The target was a VOC domain-containing protein from Alphaproteobacteria, or possibly one domain of it. The site was a patch of strands and adjoining loops, addressed by a nanobody of 125 residues. All structures and outcomes here were computed, and none was tested in the laboratory.

Target sequence: MHLRLELFVDDVPRSLAFYVDVLGFAVAAEGEGDYVQLHRGAAVLSLNRREGLPDDHPVQAAPGIPLGKGIEIVLQVDDIVRLHESVRASGWPLAAPLMRRPWDCADFRLVDPDGYYLRLTD

Starting nanobody: DVQLVESGGGLVNPGGSLRLSCAASGRTFSTLAMGWFRQAPGKEREFVVAIYSDGGTDDAVSLEGRFTISRDNAKNTVYLQINSLRPEDTAVYYCASAEDRPGYDLPLPGDFDYWGQGTLVTVSS

This is the structural model for those sequences.
């Protein structure tokens, strides 16, 4: 079994720029409309337009209310220090700095353009 | 309510060491998470180190392990030991506290409820 996440976003080009330019994802596939599948190593994300969701869709919320509450997207990386420096160089704000944790790992936190919460960890 | 008072700041030489203290008053110190932050002139406040009620610690990787937090529950006090001081460590150092929530994995800067007034550390160049 493999996992893939589909993120519903307000502006696919904006989200694409974040995942490609800030986090180094590459485009794997493009579909109808603005649908885009991204990958980096084993991590697979898809982007799709939020406005295409029906109002009563299980993942949809009222306009202006962020989606994806109750989850944290954890991306495990080989060189957390290098990624952290690359993100800092991009100018994207950190939600939390790179910290060594009590459970003997290091992580930092990002929020994507739509409010999806990410933990980058080693 | 928790009140926090830092002390121990001052002028120090590069390569030296300094210990800051933060006296907490109020209720139930032993259940709090405690942290140290710093703010250099013209910069945003940055995380230095934190200690949880169970004794686990977080530290900023960029500070290279030069900053160590400890707590004395009998004295309601947390300490910040700063070693190998550098001119770039010049800042106002703030003590902060938050409710410790077992099972949650961090105190974010926005998670701290109470803050001290700060103590200035100046490292001569």
């Amino acid at each position: 079994m493999h996992l893939r996440l589909e993120l519903f976003v307000d502006d696919v080009p904006r989200s694409l720029a974040f995942y490609v330019d800030v986090l180094g994802f590459a485009v794997a596939a493009e579909g109808e409309g603005d649908y885009v599948q991204l990958h980096r190593g084993a991590a697979v994300l898809s982007l799709n337009r939020r406005e295409g969701l029906p109002d009563d869709h299980p993942v949809q919320a009222a306009p202006g209310i962020p989606l994806g509450k109750g989850i944290e997207i954890v991306l495990q990386v080989d060189d957390i220090v290098r990624l952290h420096e690359s993100v800092r160089a991009s100018g994207w704000p950190l939600a939390a700095p790179l910290m060594r944790r009590p459970w003997d790992c290091a992580d930092f936190r990002l929020v994507d353009p739509d409010g999806y919460y990410l933990r980058l960890t080693d | 309510d928790v009140q926090l008072v830092e002390s121990g700041g001052g002028l120090v030489n590069p390569g030296g060491s300094l210990r800051l203290s933060c006296a907490a008053s109020g209720r139930t110190f032993s259940t709090l998470a405690m942290g140290w932050f710093r703010q250099a002139p013209g910069k945003e406040r940055e995380f230095v180190v934190a200690i949880y009620s169970d004794g686990g610690t977080d530290d900023a990787v960029s500070l290279e392990g030069r900053f160590t937090i400890s707590r004395d529950n009998a004295k309601n006090t947390v300490y910040l030991q700063i070693n190998s001081l550098r001119p770039e460590d010049t800042a106002v150092y703030y003590c902060a506290s938050a409710e410790d929530r077992p099972g949650y994995d961090l105190p974010l800067p926005g998670d701290f409820d109470y803050w001290g007034q700060g103590t200035l550390v100046t490292v001569s160049s």

Numbering runs sequentially along each chain and follows no antibody scheme. At the start, the nanobody's framework Phe47 rested on target Pro97 and Met99, while Val61 lay against target Leu98 through Arg100 and shared a backbone hydrogen bond with Leu98. From CDR2, Tyr52 met target Pro102, Asp58 formed a salt bridge with target Arg101, and Asp59 bonded backbone to backbone with target Arg100. From CDR3, Asp105 paired with target Arg109 but sat near the like-charged target Asp107. Each mutant of the nanobody was compared with the parent sequence, meaning the best design up to that point.

Changing aspartate 59 to tyrosine and leucine 106 to glutamate gave a mutant expected to be a much weaker binder. Asp59 had held the backbone of target Arg100, and Leu106 had only grazed target Arg101. The mutant could not be placed reliably, so neither new side chain had contacts to interpret.

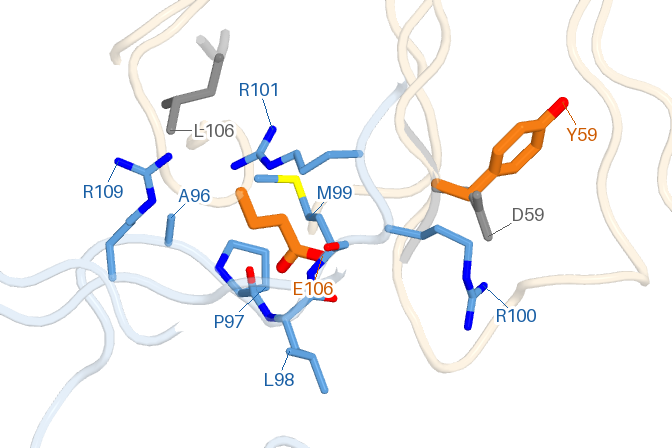
Aspartate 59 to tyrosine and leucine 106 to glutamate, laid onto the parent's pose near target Arg100 and Arg101, with old side chains gray, new ones orange and target residues blue. The close-ups each come from a single predicted structure, whose polar contacts are dashed; the text follows the consensus of the predictions, so the two can differ.

Aspartate 59 to tyrosine with leucine 106 to isoleucine was also expected to bind far more weakly. Isoleucine kept position 106 hydrophobic, yet the pose was again uncertain, which cast suspicion on the shared tyrosine.

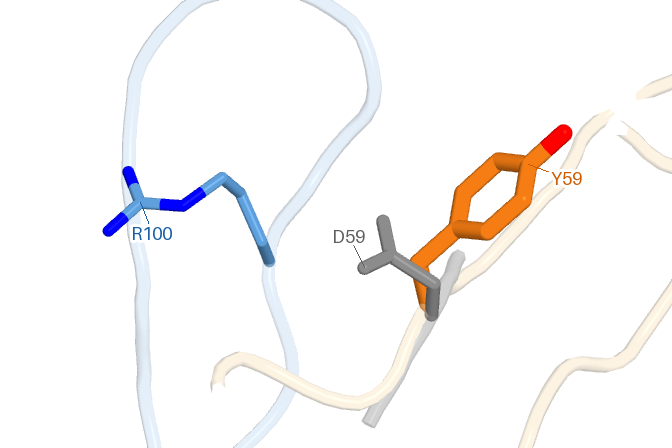
Aspartate 59 to tyrosine, with target Arg100.

Glycine 56 to phenylalanine with leucine 106 to glycine left predicted binding about the same. Phe56 settled on target Pro102, which the glycine had only brushed, but the binder's Tyr52 lost its hold there, so one ring may simply have replaced another. Gly106 made no lasting contact. The parent sequence was kept.

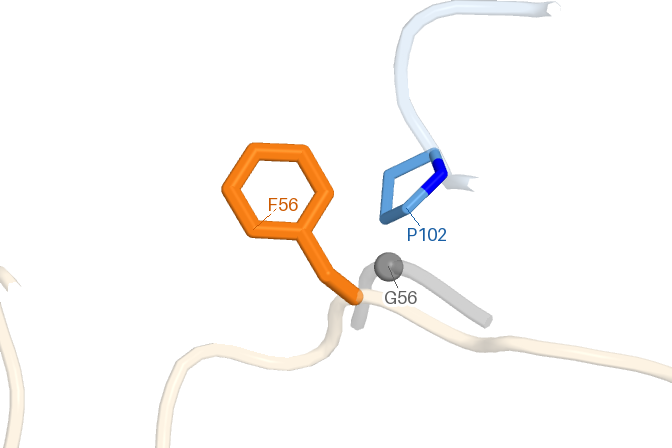
Glycine 56 to phenylalanine, with target Pro102.

On its own, aspartate 59 to tyrosine was expected to make a much weaker binder. With no dependable pose, it was sufficient to account for both earlier losses. The original bond to target Arg100 used only backbone atoms, so the bulky ring may have hindered the close approach of the two chains.

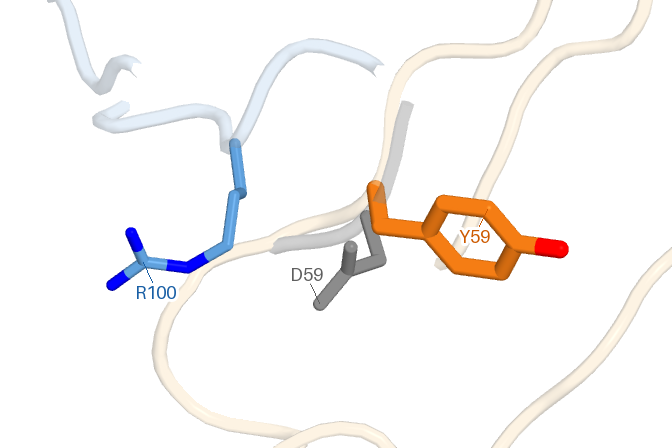
Aspartate 59 to tyrosine as a single substitution, with target Arg100.

Leucine 106 to tryptophan plus proline 107 to arginine brought a large drop in predicted binding. Both original residues had lightly touched target Arg101, and no trustworthy pose remained. Added bulk or a positive charge near the target's arginines could have been responsible.

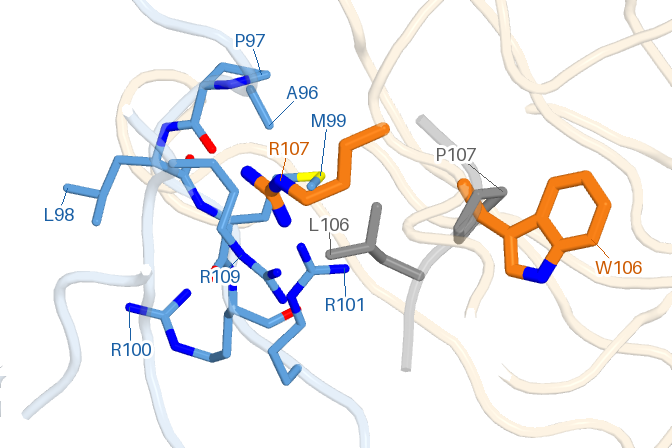
Leucine 106 to tryptophan and proline 107 to arginine, laid onto the parent's pose near target Arg101 and Arg109.

The mutant carrying aspartate 105 to proline and glycine 110 to tyrosine was expected to be a far weaker binder. Proline removed the charge that had paired with target Arg109, while Gly110 had made no steady contact. Either substitution might have distorted CDR3, and the complex was too uncertain to say which.

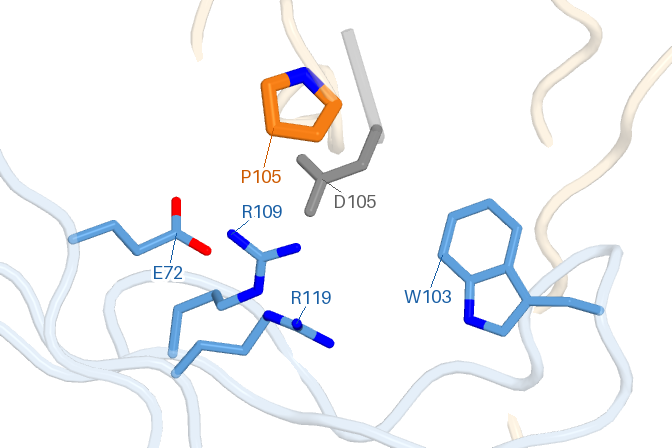
Aspartate 105 to proline, with target Glu72, Trp103, Arg109 and Arg119.

Threonine 57 to isoleucine made little difference to expected binding and was not retained. Both side chains merely skimmed target Arg100, Arg101 and Pro102, so the extra hydrophobic surface apparently found nothing to cover.

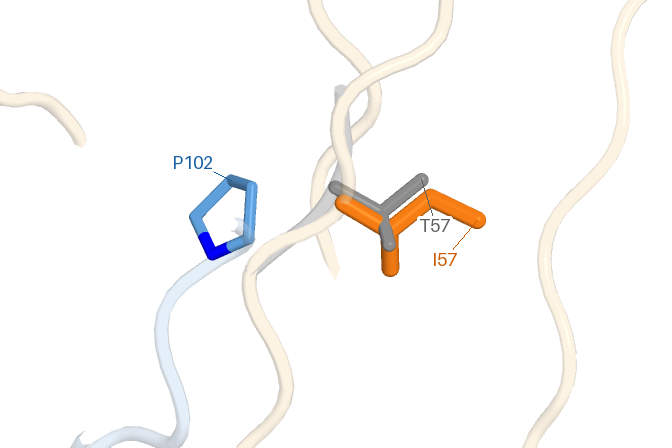
Threonine 57 to isoleucine, with target Pro102.

With glycine 56 to isoleucine and aspartate 58 to tryptophan, a much weaker binder was expected. The pair gave up the salt bridge to target Arg101 and added bulk near target Pro102. No convincing pose emerged to separate these effects.

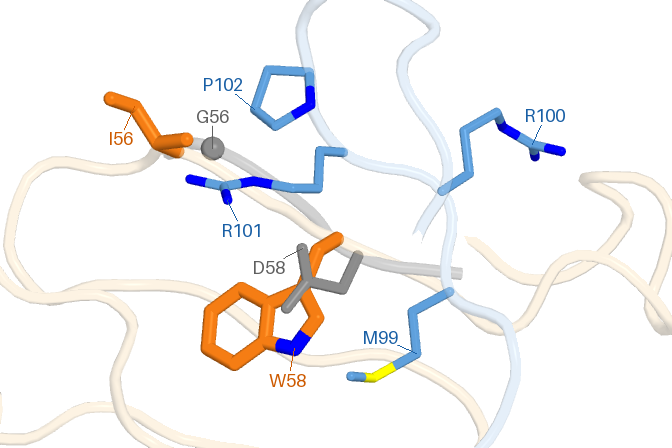
Glycine 56 to isoleucine and aspartate 58 to tryptophan, with target Met99 through Pro102.

Aspartate 58 to glutamine with aspartate 59 to tyrosine was likewise expected to bind much more weakly. Glutamine lacked the charge to pair with target Arg101, but Tyr59 alone had already unsettled the pose, so this said little about position 58.

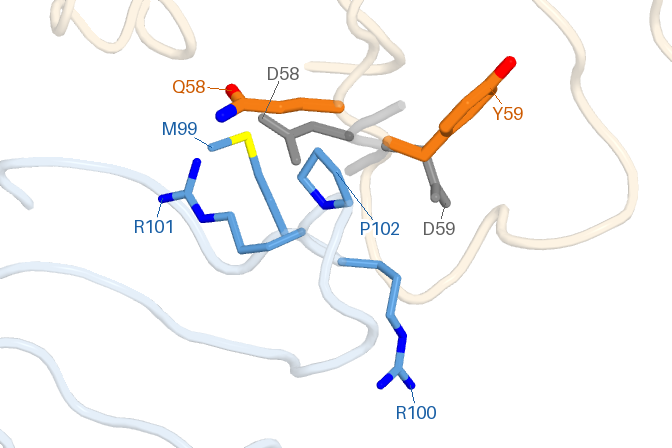
Aspartate 58 to glutamine and aspartate 59 to tyrosine, with target Met99 through Pro102.

Aspartate 105 to glutamate and leucine 108 to phenylalanine produced a mutant expected to be a weaker binder. Glutamate lengthened the acid that had met target Arg109, and phenylalanine enlarged a residue that had brushed target Ala95, Ala96 and Tyr117. The pose became unreliable despite these conservative changes, hinting at tight geometry around CDR3.

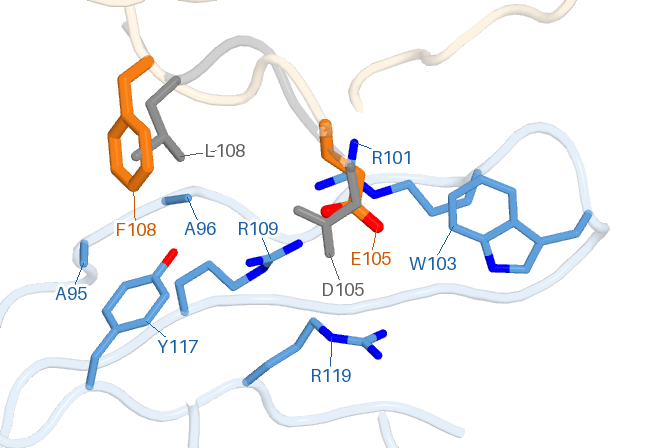
Aspartate 105 to glutamate and leucine 108 to phenylalanine, with target Ala95, Ala96, Arg109 and Tyr117.

For aspartate 59 to glutamate with aspartate 105 to glycine, predicted binding fell sharply. One substitution lengthened the side chain beside target Arg100, and the other removed the partner of target Arg109. Without a settled pose, neither could be singled out.

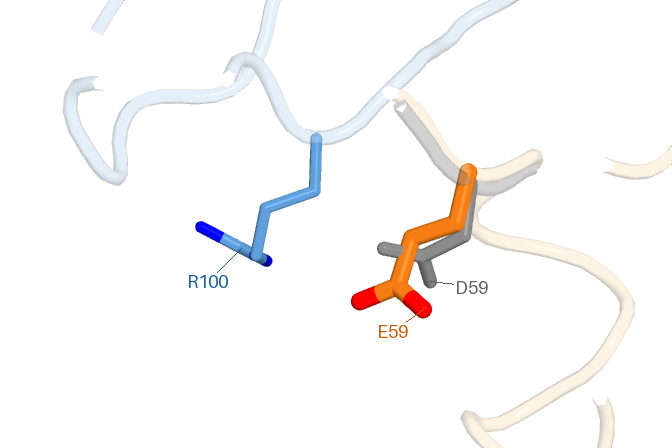
Aspartate 59 to glutamate, with target Arg100.

Glycine 56 to serine together with proline 107 to glutamate was expected to give a stronger binder. Where proline had hardly reached target Arg101, Glu107 formed salt bridges with that residue and target Arg109, hydrogen bonded to target Tyr117 and lay against target Ala96. An acid plausibly suited this basic patch, despite the nearby target Glu72. Ser56 also closed onto target Pro102, so the credit could not be divided. Elsewhere, the binder's Tyr52 reached target Trp103, and Asp58 moved its packing from target Arg101 to Met99, which the binder's Ala60 also met. This mutant became the parent sequence.

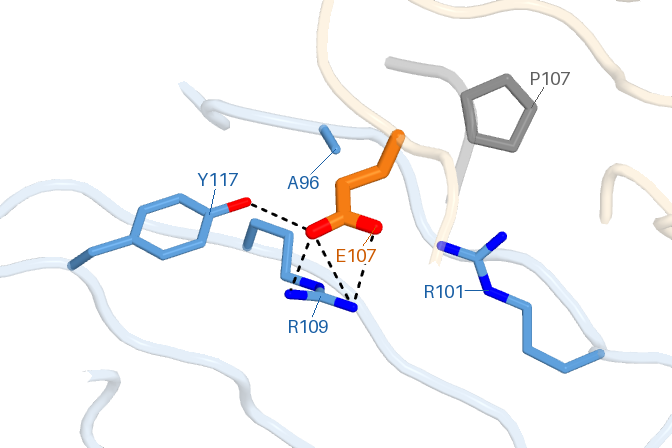
Proline 107 to glutamate, with target Ala96, Arg101, Arg109 and Tyr117.

After threonine 57 to alanine, a stronger binder was expected, and the substitution was carried forward. Position 57 remained in only faint contact with target Arg100 and Pro102, but the binder's Tyr52 gained a hydrogen bond to target Arg101. The benefit was probably indirect, with the smaller residue letting CDR2 settle differently.

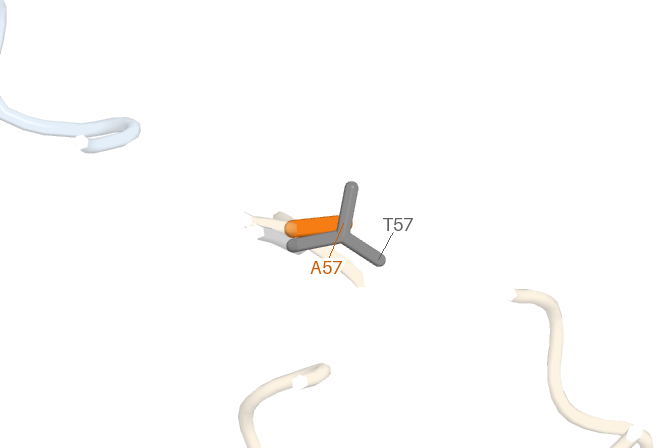
Threonine 57 to alanine, with no target residue close enough to be drawn.

Leucine 108 to tyrosine was expected to yield a far weaker binder. In the parent sequence, Leu108 now nestled against target Tyr117. The new tyrosine made no steady contact, and the binder's Glu107 lost its hydrogen bond to Tyr117, suggesting that leucine's fit also supported its neighbor.

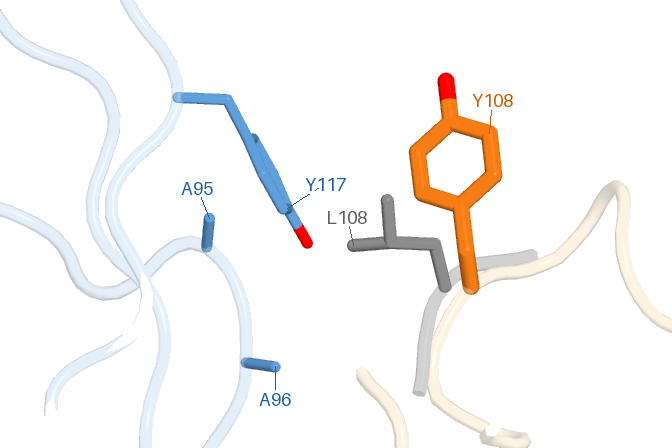
Leucine 108 to tyrosine, with target Ala95, Ala96 and Tyr117.

Leucine 106 to isoleucine with leucine 108 to lysine was expected to weaken binding greatly. Ile106 preserved the backbone hydrogen bond that Leu106 by then made to target Arg101, whereas Lys108 left target Tyr117 and only grazed Ala95. The binder's Tyr52 also lost its links to target Arg101 and Trp103, and new packing by Asp58, Asp105 and Glu107 evidently did not compensate. Lysine, a charge replacing a hydrophobic contact, was the likelier cause, though it was not tested alone.

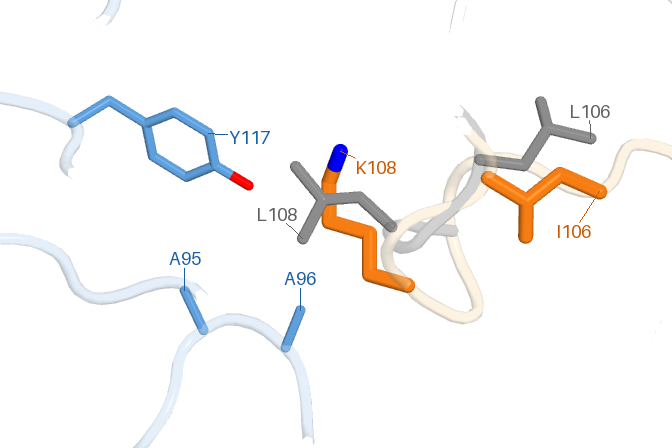
Leucine 106 to isoleucine and leucine 108 to lysine, with target Ala95, Ala96 and Tyr117.

Tyrosine 52 to threonine and leucine 108 to serine made a mutant expected to be a much weaker binder. Small polar residues replaced both the ring that engaged target Arg101, Pro102 and Trp103 and the leucine on target Tyr117. The pose became uncertain, perhaps because two supports were removed at once.

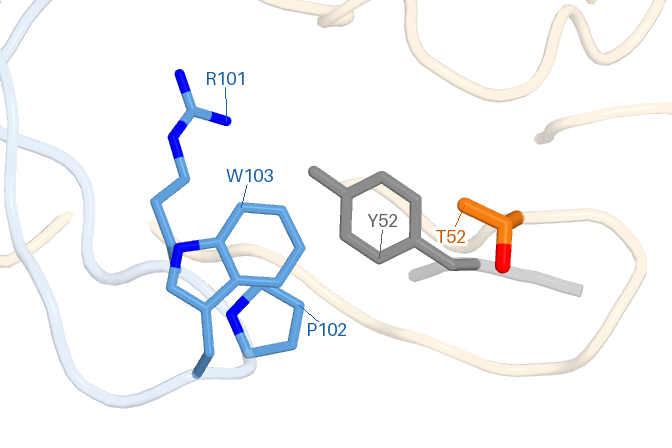
Tyrosine 52 to threonine, with target Arg101, Pro102 and Trp103.

Aspartate 58 to phenylalanine with aspartate 59 to valine was expected to be a stronger binder, and both substitutions were kept. Phe58 exchanged a salt bridge for packing across target Met99 and Arg101, surfaces that can suit an aromatic ring. Val59, much smaller than tyrosine, maintained the backbone bond to target Arg100, with which framework Glu64 now formed a salt bridge. The binder's Glu107 gained contact with target Met99 as Ala60 lost it, and both Glu107 and Tyr52 gave up their polar links to target Arg101. The gain could not be assigned to either substitution alone.

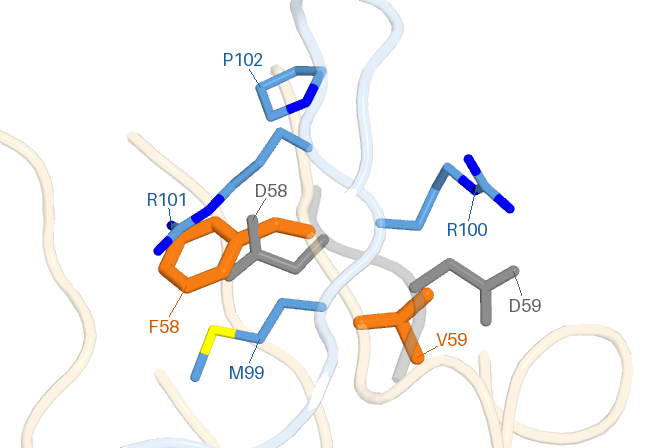
Aspartate 58 to phenylalanine and aspartate 59 to valine, with target Met99 through Pro102.

That mutant was the best design overall, carrying Ser56, Ala57, Phe58, Val59 and Glu107. It was expected to be a far stronger binder than the starting nanobody, although confidence in its modelled interface was only moderate.

Final nanobody: DVQLVESGGGLVNPGGSLRLSCAASGRTFSTLAMGWFRQAPGKEREFVVAIYSDGSAFVAVSLEGRFTISRDNAKNTVYLQINSLRPEDTAVYYCASAEDRPGYDLELPGDFDYWGQGTLVTVSS

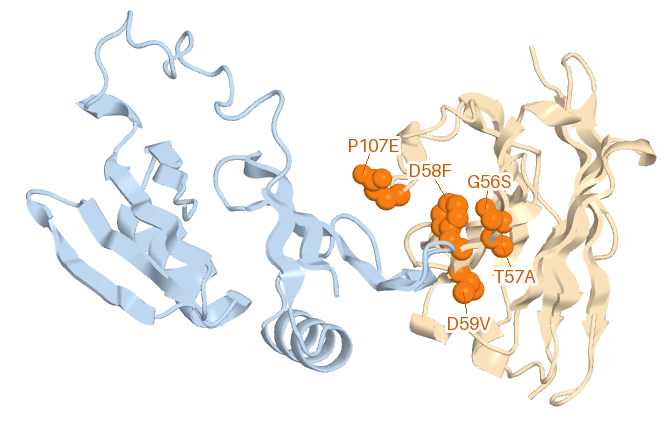
The final complex, with the target pale blue, the binder pale orange and side chains that differ from the start as orange spheres.

The predictions favored a binder that followed the target from Pro97 to Trp103, with backbone hydrogen bonds from positions 59, 61 and 106 and hydrophobic cover from Phe47, Tyr52, Phe58 and Val61. They favored acids at binder positions 105 and 107 facing target Arg109, Glu64 facing target Arg100, and leucine at 108 near target Tyr117. Small side chains suited position 57 and compact ones position 59, while the case for Ser56 and Phe58 rested on paired substitutions. The clearest things to avoid were tyrosine at 59 or 108. On less direct evidence, the predictions also argued against replacing Tyr52 or Asp105 and against positive charge at 107 or 108.